Researcher: The target is a DnaJ-domain-containing protein from Gloeophyllaceae, possibly just one domain of it: MAMTFYDLLGIPKSATQDEVRLGFKKKALRTHPDKLSPDATPAERKAGETKFRNLHEAFETLSDPAKRRAYDLRLEAAARFLRTGREREFDATYAAAERLKKSAENLNAALEKMNKAKDELNMTVDNMLKSLREANPEWEARRQEALRRRESYSTQTS

The starting binder is a nanobody, numbered sequentially along its chain: QVQLVESGGGSVQAGGSLRLSCAASGYTSSIIVMGWFRQAPGKEREGVAALTTDYGIAYYADSVKGRFTVSLDNAKNTVYLQMNSLKPEDTALYYCAAMVSVSGGGVPIRGPDYWGQGTQVTVSA

The two are predicted to dock like this:
């Protein structure tokens, strides 16, 4: 298993934001490039720089609530990925969840189609009414009188 | 739609090495996890290794830890499985698999969304 950002900072996944900050501070003080021996080889210096950079990346990610949520979702996705392939007897539950996901996608697509069709119908009706008004000027005069009788608020009845 | 094509399987003696490749094509930007599964005859399919496409977090089955390495080439949308110190018990049909993100975020309910056809690995004693 690869080391997580929580492992790098020496904190649990349940850590508070204060614990994230303290974890980073504690680790950074021990691994800061200024702590390297004057006798360190170029390879040792590069390893120290990489280690400090990795600590900083972990801190940047975990100290930002939005980035932390995204990171935690990726951890769960990877764990679920590998675990699901291991357990054949849960295939029926997995298949049921897949069917539900597909049904929800189909329903959302159907709702979008219905809304688009509704909008197109409303446009068609509006165009037809406009044409009738243009062909019947006396009809428009009577319509305006009826709207004035309905006070200042006119309802757009279809 | 995502298509996965495995290659690199074959026969090798115990102690040998093989490198499997899995090229992803289609709507690959939606992939969040790629990995490898294997199934020996008469046994349940088991996970071997998984890798996140953004943070590079790798998970391994205990049976392959330290011997197998999963890696990703983002430019080619290709995941690799380097298999070293191979044993006869590693003999199996190896499948590439991918998990894609869902609309609206959230934690995926199910495991892998797409599977390859598999590539055979045979390790002789």
């Amino acid at each position: 298993m690869a080391m997580t950002f929580y492992d790098l900072l020496g904190i649990p996944k349940s850590a508070t934001q204060d614990e994230v900050r303290l974890g980073f501070k504690k680790k950074a003080l021990r691994t800061h490039p200024d702590k390297l021996s004057p006798d360190a080889t170029p390879a040792e210096r590069k390893a120290g720089e990489t280690k400090f950079r990795n600590l900083h990346e972990a801190f940047e990610t975990l100290s930002d609530p939005a980035k932390r949520r995204a990171y935690d979702l990726r951890l769960e996705a990877a764990a679920r990925f590998l675990r699901t392939g291991r357990e054949r007897e849960f295939d029926a539950t997995y298949a049921a969840a897949e069917r539900l996901k597909k049904s929800a996608e189909n329903l959302n697509a159907a709702l979008e189609k219905m809304n688009k069709a509704k909008d197109e119908l409303n446009m068609t009706v509006d165009n037809m009414l406009k044409s009738l008004r243009e062909a019947n000027p006396e009809w428009e005069a009577r319509r305006q009188e009826a709207l004035r009788r309905r006070e200042s608020y006119s309802t757009q009845t279809s | 739609q995502v298509q996965l094509v495995e290659s690199g399987g074959g026969s090798v003696q115990a102690g040998g090495s093989l490198r499997l490749s899995c090229a992803a094509s289609g709507y690959t930007s939606s992939i969040i996890v790629m990995g490898w599964f294997r199934q020996a005859p008469g046994k349940e399919r088991e996970g071997v290794a998984a890798l996140t496409t953004d943070y590079g977090i790798a998970y391994y089955a205990d049976s392959v830890k330290g011997r197998f390495t999963v890696s990703l080439d983002n430019a080619k949308n290709t995941v690799y499985l380097q298999m070293n110190s191979l044993k006869p018990e590693d003999t199996a049909l190896y499948y590439c698999a991918a998990m894609v993100s869902v609309s609206g975020g959230g934690v995926p309910i199910r495991g892998p969304d797409y599977w390859g056809q598999g590539t055979q690995v045979t390790v002789s004693a």

Where does it sit?

Modeller: Mainly on a helical stretch of the target, from Tyr71 to Leu82, and against its N-terminus. Target Phe81 lies among binder Val33, Phe37, Ala50, Ala97, Met99 and Pro112, while target Arg74 forms a salt bridge with binder Asp54. All structures and changes in binding here are computed, not measured.

Researcher: Briefly, what does G35F do to binding?

Modeller: It greatly impairs predicted binding. Gly35, in CDR1, just grazes target Phe81, and with phenylalanine there is no reliable binding mode. A ring in place of a hydrogen probably crowds the space Phe81 occupies.

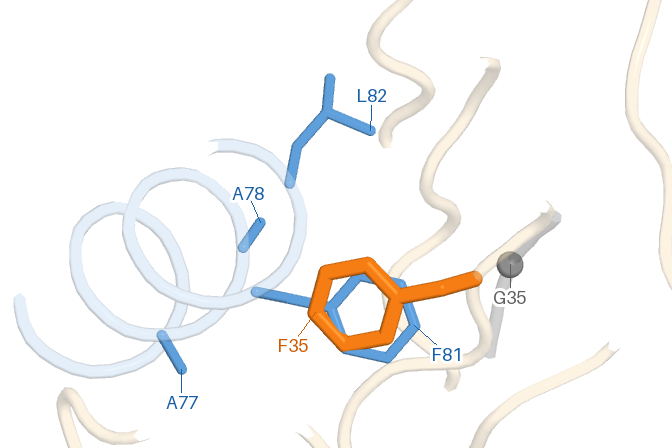
G35F near target Ala77, Ala78, Phe81 and Leu82, with the old residue gray, the new one orange and the target's residues blue. Only one of the repeated predictions is pictured each time, with dashes for its possible hydrogen bonds; the discussion ignores those that don't recur across predictions.

Researcher: Does M34D improve binding, or is it a liability?

Modeller: It's a predicted liability. Met34, also in CDR1, brushes target Phe81, whereas the aspartate design cannot be placed with confidence. This position usually faces a nanobody's core, so a charge may disturb the fold.

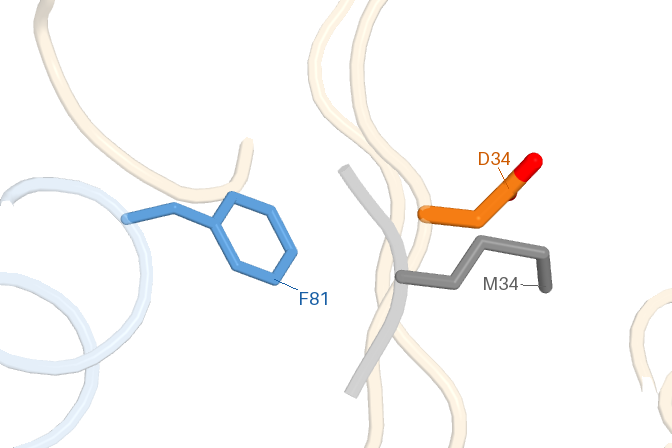
M34D beside target Phe81.

Researcher: Your verdict on G111L/P112F: tighter, looser or the same?

Modeller: Looser, as modelled. In CDR3, Gly111 skims target Thr84 and Pro112 rests on target Phe81. With both enlarged, the binder's position becomes uncertain. Glycine and proline strongly influence loop shape, so either loss could be responsible.

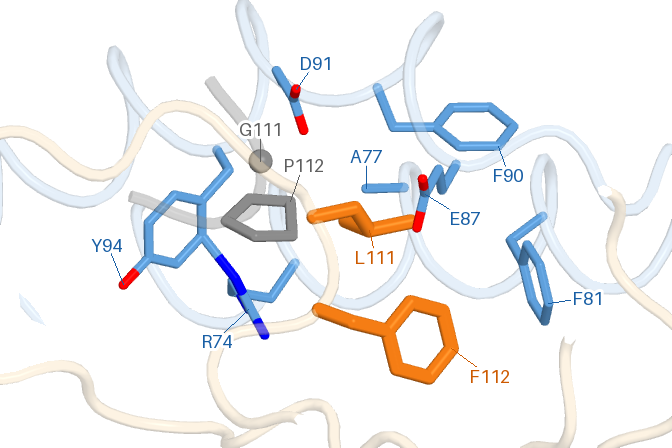
G111L/P112F with target residues including Phe81, Phe90 and Tyr94.

Researcher: Rate P108L/P112F: helps, hurts or neutral?

Modeller: It hurts predicted binding badly. Binder Pro108 lies against target Ala77 and hydrogen-bonds through its backbone to target Arg80, while binder Pro112 meets Phe81. Without these CDR3 prolines no convincing complex emerges, perhaps because the loop is both floppier and bulkier.

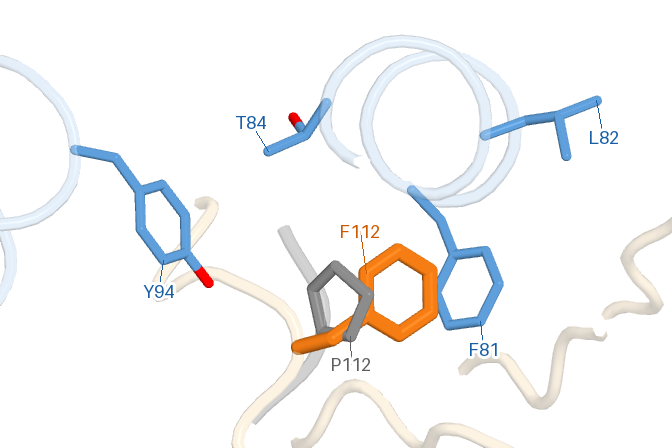
P112F overlaid on the baseline pose, with target Phe81, Leu82, Thr84 and Tyr94.

Researcher: Does G35D/Y59F reduce affinity for the target?

Modeller: Yes, predicted affinity falls sharply. Binder Gly35 borders target Phe81 and CDR2's Tyr59 leans on target Ala78, but the new design has no dependable placement. I suspect the charge beside Phe81, given that G35F also fares poorly, though the substitutions aren't separated.

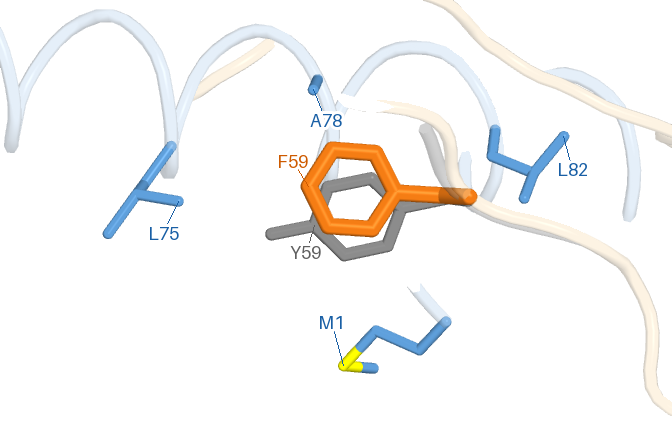
Y59F overlaid on the baseline pose, with target Met1, Leu75, Ala78 and Leu82.

Researcher: In short, T52Y/A58I and binding?

Modeller: Strongly impaired, by prediction. In CDR2, Thr52 lightly touches target Arg74 and Ala78, and Ala58 shares a backbone hydrogen bond with target Ala2. The larger pair leaves the docking unresolved, possibly for lack of room against the target.

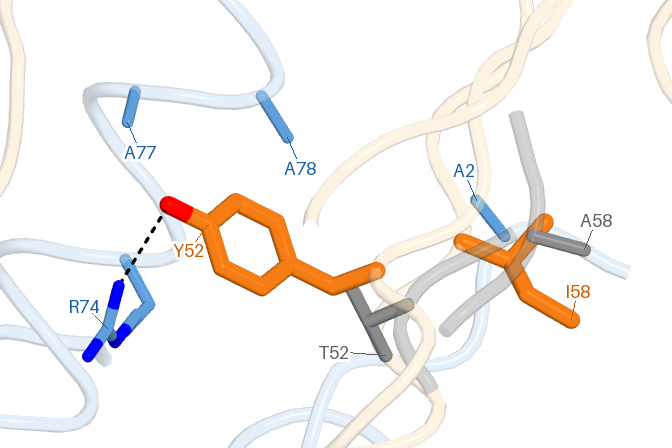
T52Y/A58I with target Ala2, Arg74, Ala77 and Ala78.

Researcher: Is A98L/D113Y an improvement or a liability?

Modeller: A liability for computed binding. In CDR3, Ala98 hardly reaches target Phe81 and Asp113 has no lasting partner, yet replacing them leaves no trustworthy complex. The original contacts don't explain this.

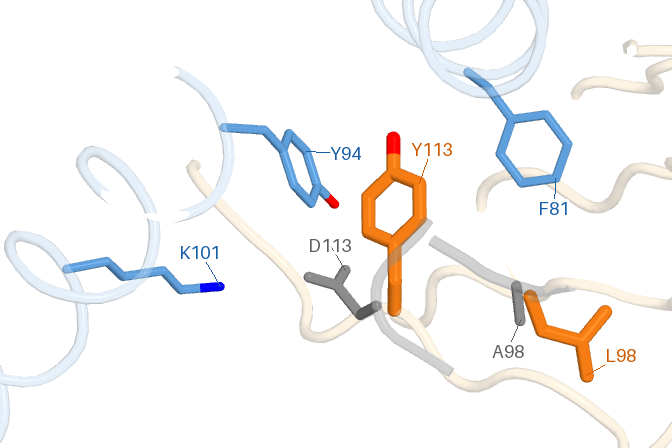
A98L/D113Y overlaid on the baseline pose, with target Phe81, Tyr94 and Lys101.

Researcher: Tighter, looser or the same with G106S?

Modeller: About the same, as predicted. CDR3's Gly106 grazes target Leu73, and serine finds no steady partner. Binder Val107 gains contact with target Ala77, and binder Ile109 with target Tyr94, to no clear benefit. The starting design remains the baseline.

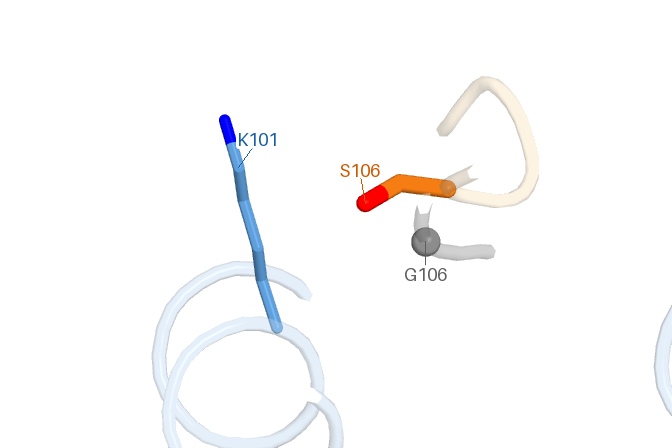
G106S with target Lys101, the old binder overlaid on the new pose.

Researcher: How do you rate I109Y?

Modeller: Neutral for predicted binding, so it isn't kept. Isoleucine and tyrosine both merely brush target Arg80, which suggests this CDR3 position is peripheral. Binder Val107 again picks up target Ala77.

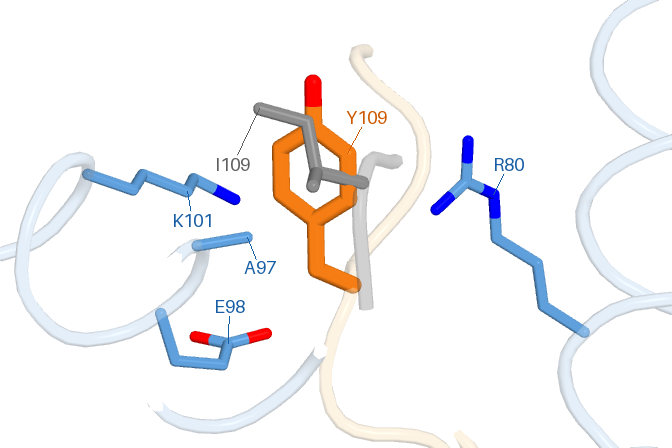
I109Y with target Arg80, Ala97, Glu98 and Lys101.

Researcher: Does A58S/P112V lower affinity?

Modeller: No, predicted affinity rises, and this becomes the baseline. Binder Val112 keeps proline's contact with target Phe81 and adds both packing and a backbone hydrogen bond with target Thr84. Binder Ser58 gives up alanine's backbone bond and only skims target Met1 and Ala2. Binder Phe37, Tyr59 and Val107 also gain contact with target Thr84, Ala2 and Ala77, respectively. A compact valine may let CDR3 settle against the helix's end, but the gain belongs to the pair.

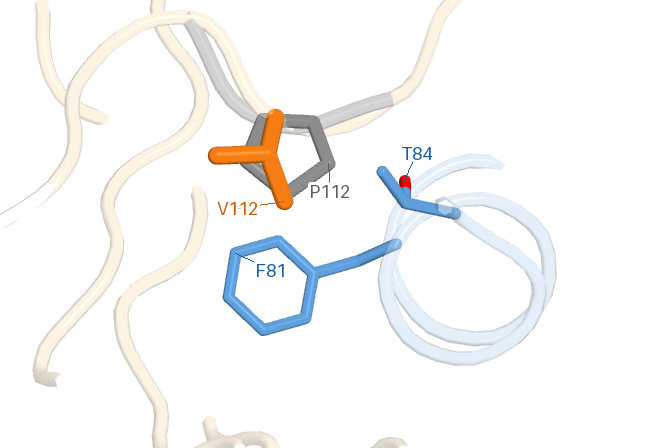
P112V with target Phe81 and Thr84, the old binder overlaid on the new pose.

Researcher: Briefly, what is the effect of R110F/D113P?

Modeller: Modelled binding is far weaker. In the baseline, CDR3's Arg110 makes a backbone hydrogen bond to target Thr84 and lies against target Tyr94, while binder Asp113 has no stable contact. The new design cannot be docked reliably. Proline may distort the loop, or the lost charges may matter.

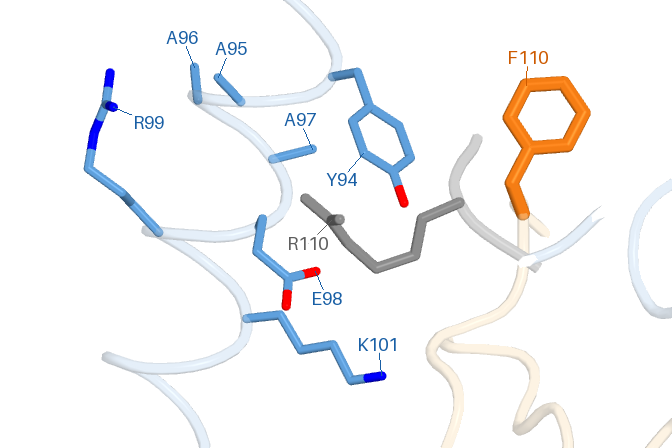
R110F overlaid on the baseline pose, with target residues including Tyr94, Glu98 and Lys101.

Researcher: Does V107T improve binding, or is it a liability?

Modeller: It's expected to be a liability. CDR3's Val107 nestles against target Glu76, Ala77 and Arg80, and threonine holds none of them steadily. Binder Phe37 and Val112 stop packing against target Thr84, and binder Arg110 loses its bond there, although binder Trp115 gains target Tyr94. The two side chains are similar in shape, so polarity is the likely cause.

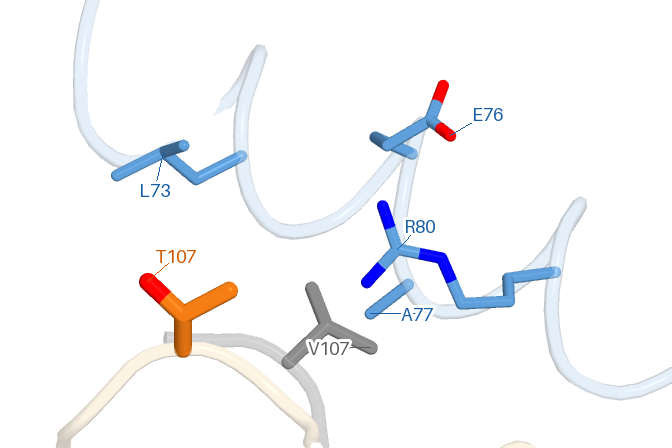
V107T with target Leu73, Glu76, Ala77 and Arg80.

Researcher: What's the verdict on I32Q?

Modeller: Much looser, in the prediction. CDR1's Ile32 lies against target Arg74, and with glutamine no credible arrangement appears. Arginine has a hydrocarbon stem beneath its charge, which isoleucine may cover better than a flexible amide can.

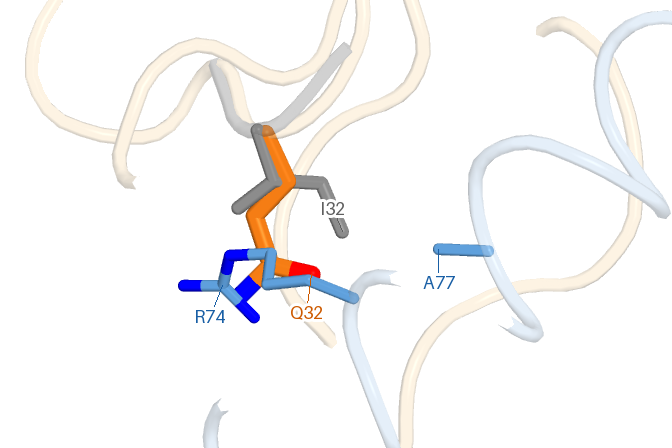
I32Q overlaid on the baseline pose, with target Arg74 and Ala77.

Researcher: Does Y59L help, hurt or do neither?

Modeller: It helps predicted binding and joins A58S/P112V in the baseline. Binder Tyr59 touches target Met1, Ala2, Ala78, Ala79 and Leu82. Leucine releases the N-terminal pair, keeps the others and adds target Leu75. Binder Ser58 now pairs backbones with target Met3, though binder Arg110 loses target Thr84 and Tyr94. Leucine plausibly suits this aliphatic face of the helix while leaving the N-terminus room to lie along CDR2.

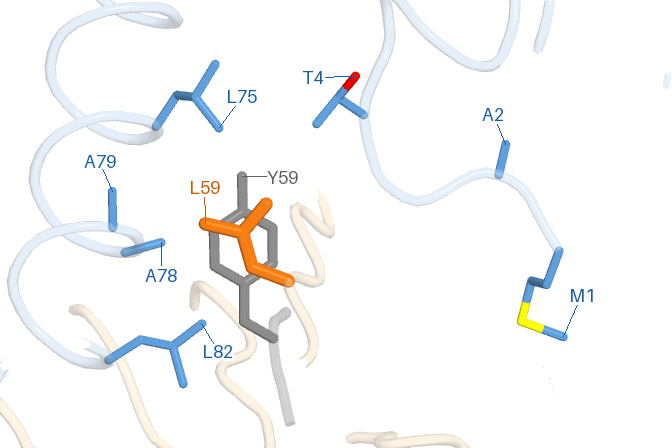
Y59L with target residues including Met1, Leu75, Ala78, Ala79 and Leu82.

Researcher: Does V112T reduce affinity?

Modeller: Yes, computed affinity decreases. Binder Val112 engages target Phe81 and Thr84, whereas threonine meets target Tyr94 and hydrogen-bonds to target Glu98. The binder shifts, its Met99 losing target Arg80 and its Val107 losing target Leu73 and Glu76. Trading a methyl for a hydroxyl seems to undo a nonpolar fit that the new bond cannot replace.

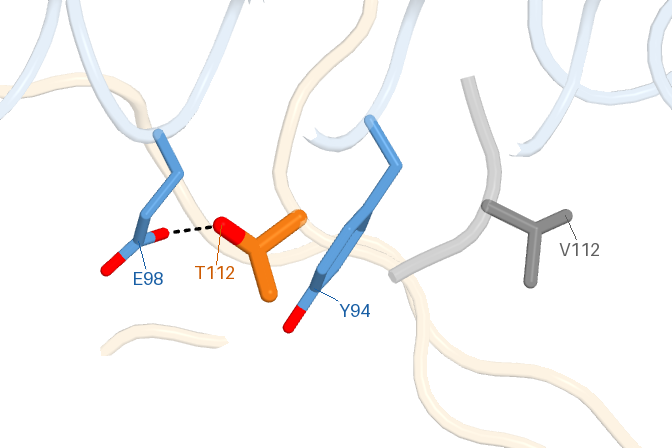
V112T with target Tyr94 and Glu98, the old binder overlaid on the new pose.

Researcher: A97L/A98N and binding?

Modeller: Predicted to impair it. In CDR3, position 97 still presses on target Phe81 and 98 still grazes it, but the binder moves. Its Phe37 trades target Thr84 for Gly85, its Val33 loses target Ala77, and its Leu59 loses target Leu82. Extra bulk beside Phe81 may push the surfaces out of register.

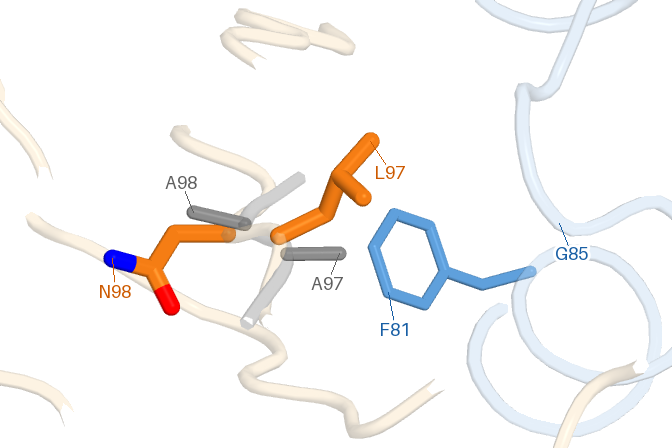
A97L/A98N with target Phe81 and Gly85, the old binder overlaid on the new pose.

Researcher: Is S58N/I109M a gain or a liability?

Modeller: A liability, as modelled. Binder Ile109 only skims target Arg80 and Glu87, while methionine settles against target Phe90 and Tyr94. Binder Asn58, however, loses serine's backbone bond to target Met3. That loss may outweigh the new packing, though neither substitution is tested alone.

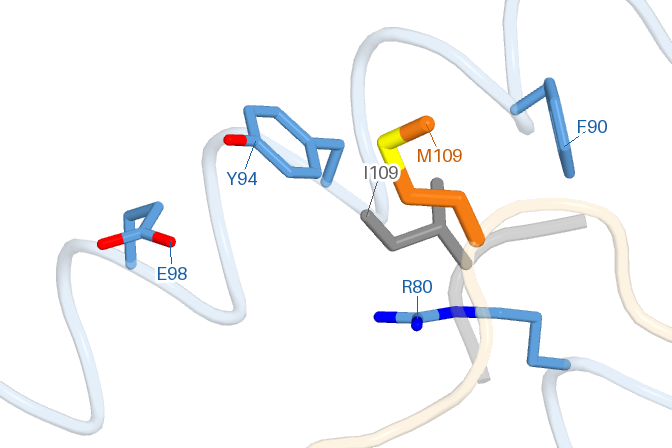
I109M with target Arg80, Phe90, Tyr94 and Glu98.

Researcher: And V33I/I57S: tighter, looser or the same?

Modeller: Tighter, by prediction, and both are kept. In CDR1, Ile33 retains valine's contacts with target Ala77, Ala78 and Phe81 and also reaches Arg74. In CDR2, Ile57 rests on target Tyr71, Arg74 and Leu75; serine keeps only Tyr71 but hydrogen-bonds to it. Binder Leu59 lets go of target Leu75 and Leu82, and binder Met99 of target Arg80. The fuller packing at 33, the new bond, or both could account for the gain.

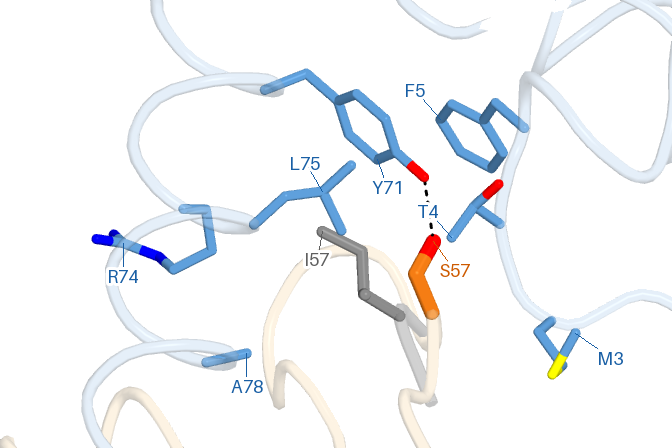
I57S with target residues including Tyr71, Arg74 and Leu75.

Researcher: Which design is best overall?

Modeller: The one carrying V33I/I57S/A58S/Y59L/P112V, which has a confidently modelled interface and is predicted to bind far better than the start: QVQLVESGGGSVQAGGSLRLSCAASGYTSSIIIMGWFRQAPGKEREGVAALTTDYGSSLYADSVKGRFTVSLDNAKNTVYLQMNSLKPEDTALYYCAAMVSVSGGGVPIRGVDYWGQGTQVTVSA

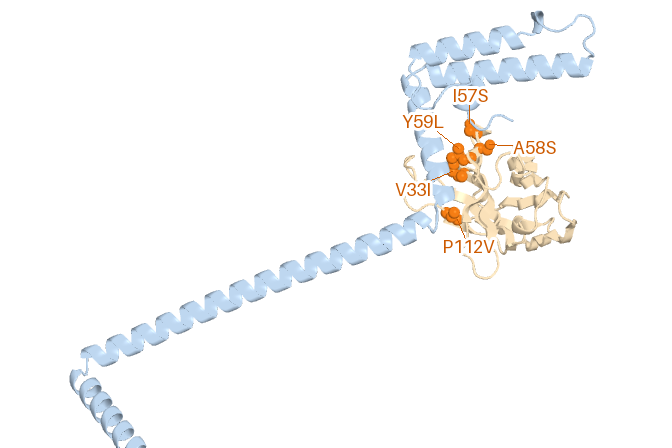
The whole final complex, with the target pale blue, the binder pale orange and side chains that differ from the start as orange spheres.

Researcher: So what does this target want from a binder?

Modeller: The predictions favor a close, nonpolar pocket for target Phe81, made of binder Ile33, Phe37, Ala50, Ala97, Met99 and Val112, with Gly35 apparently leaving room. Binder Phe37 and Val112 also hold target Thr84. Target Arg74 is best served by packing from binder Ile32, Ile33, Thr52 and Tyr55, plus the negative charge of Asp54. Along CDR2, the favored arrangement has a small polar Ser57 bonded to target Tyr71, the Ser58 backbone paired with target Met3, and an aliphatic Leu59 over target Ala78 and Ala79.

They disfavor polar replacements at binder positions 32, 107 and 112, aspartate at 34, and large side chains crowding target Phe81, most clearly at binder position 35. Phenylalanine at 112 and bulk at 52, 97 or 98 are suspect too, though only from paired substitutions. New contacts out toward target Tyr94 come with no predicted gain, so the fit around target Arg74 and Phe81 takes priority.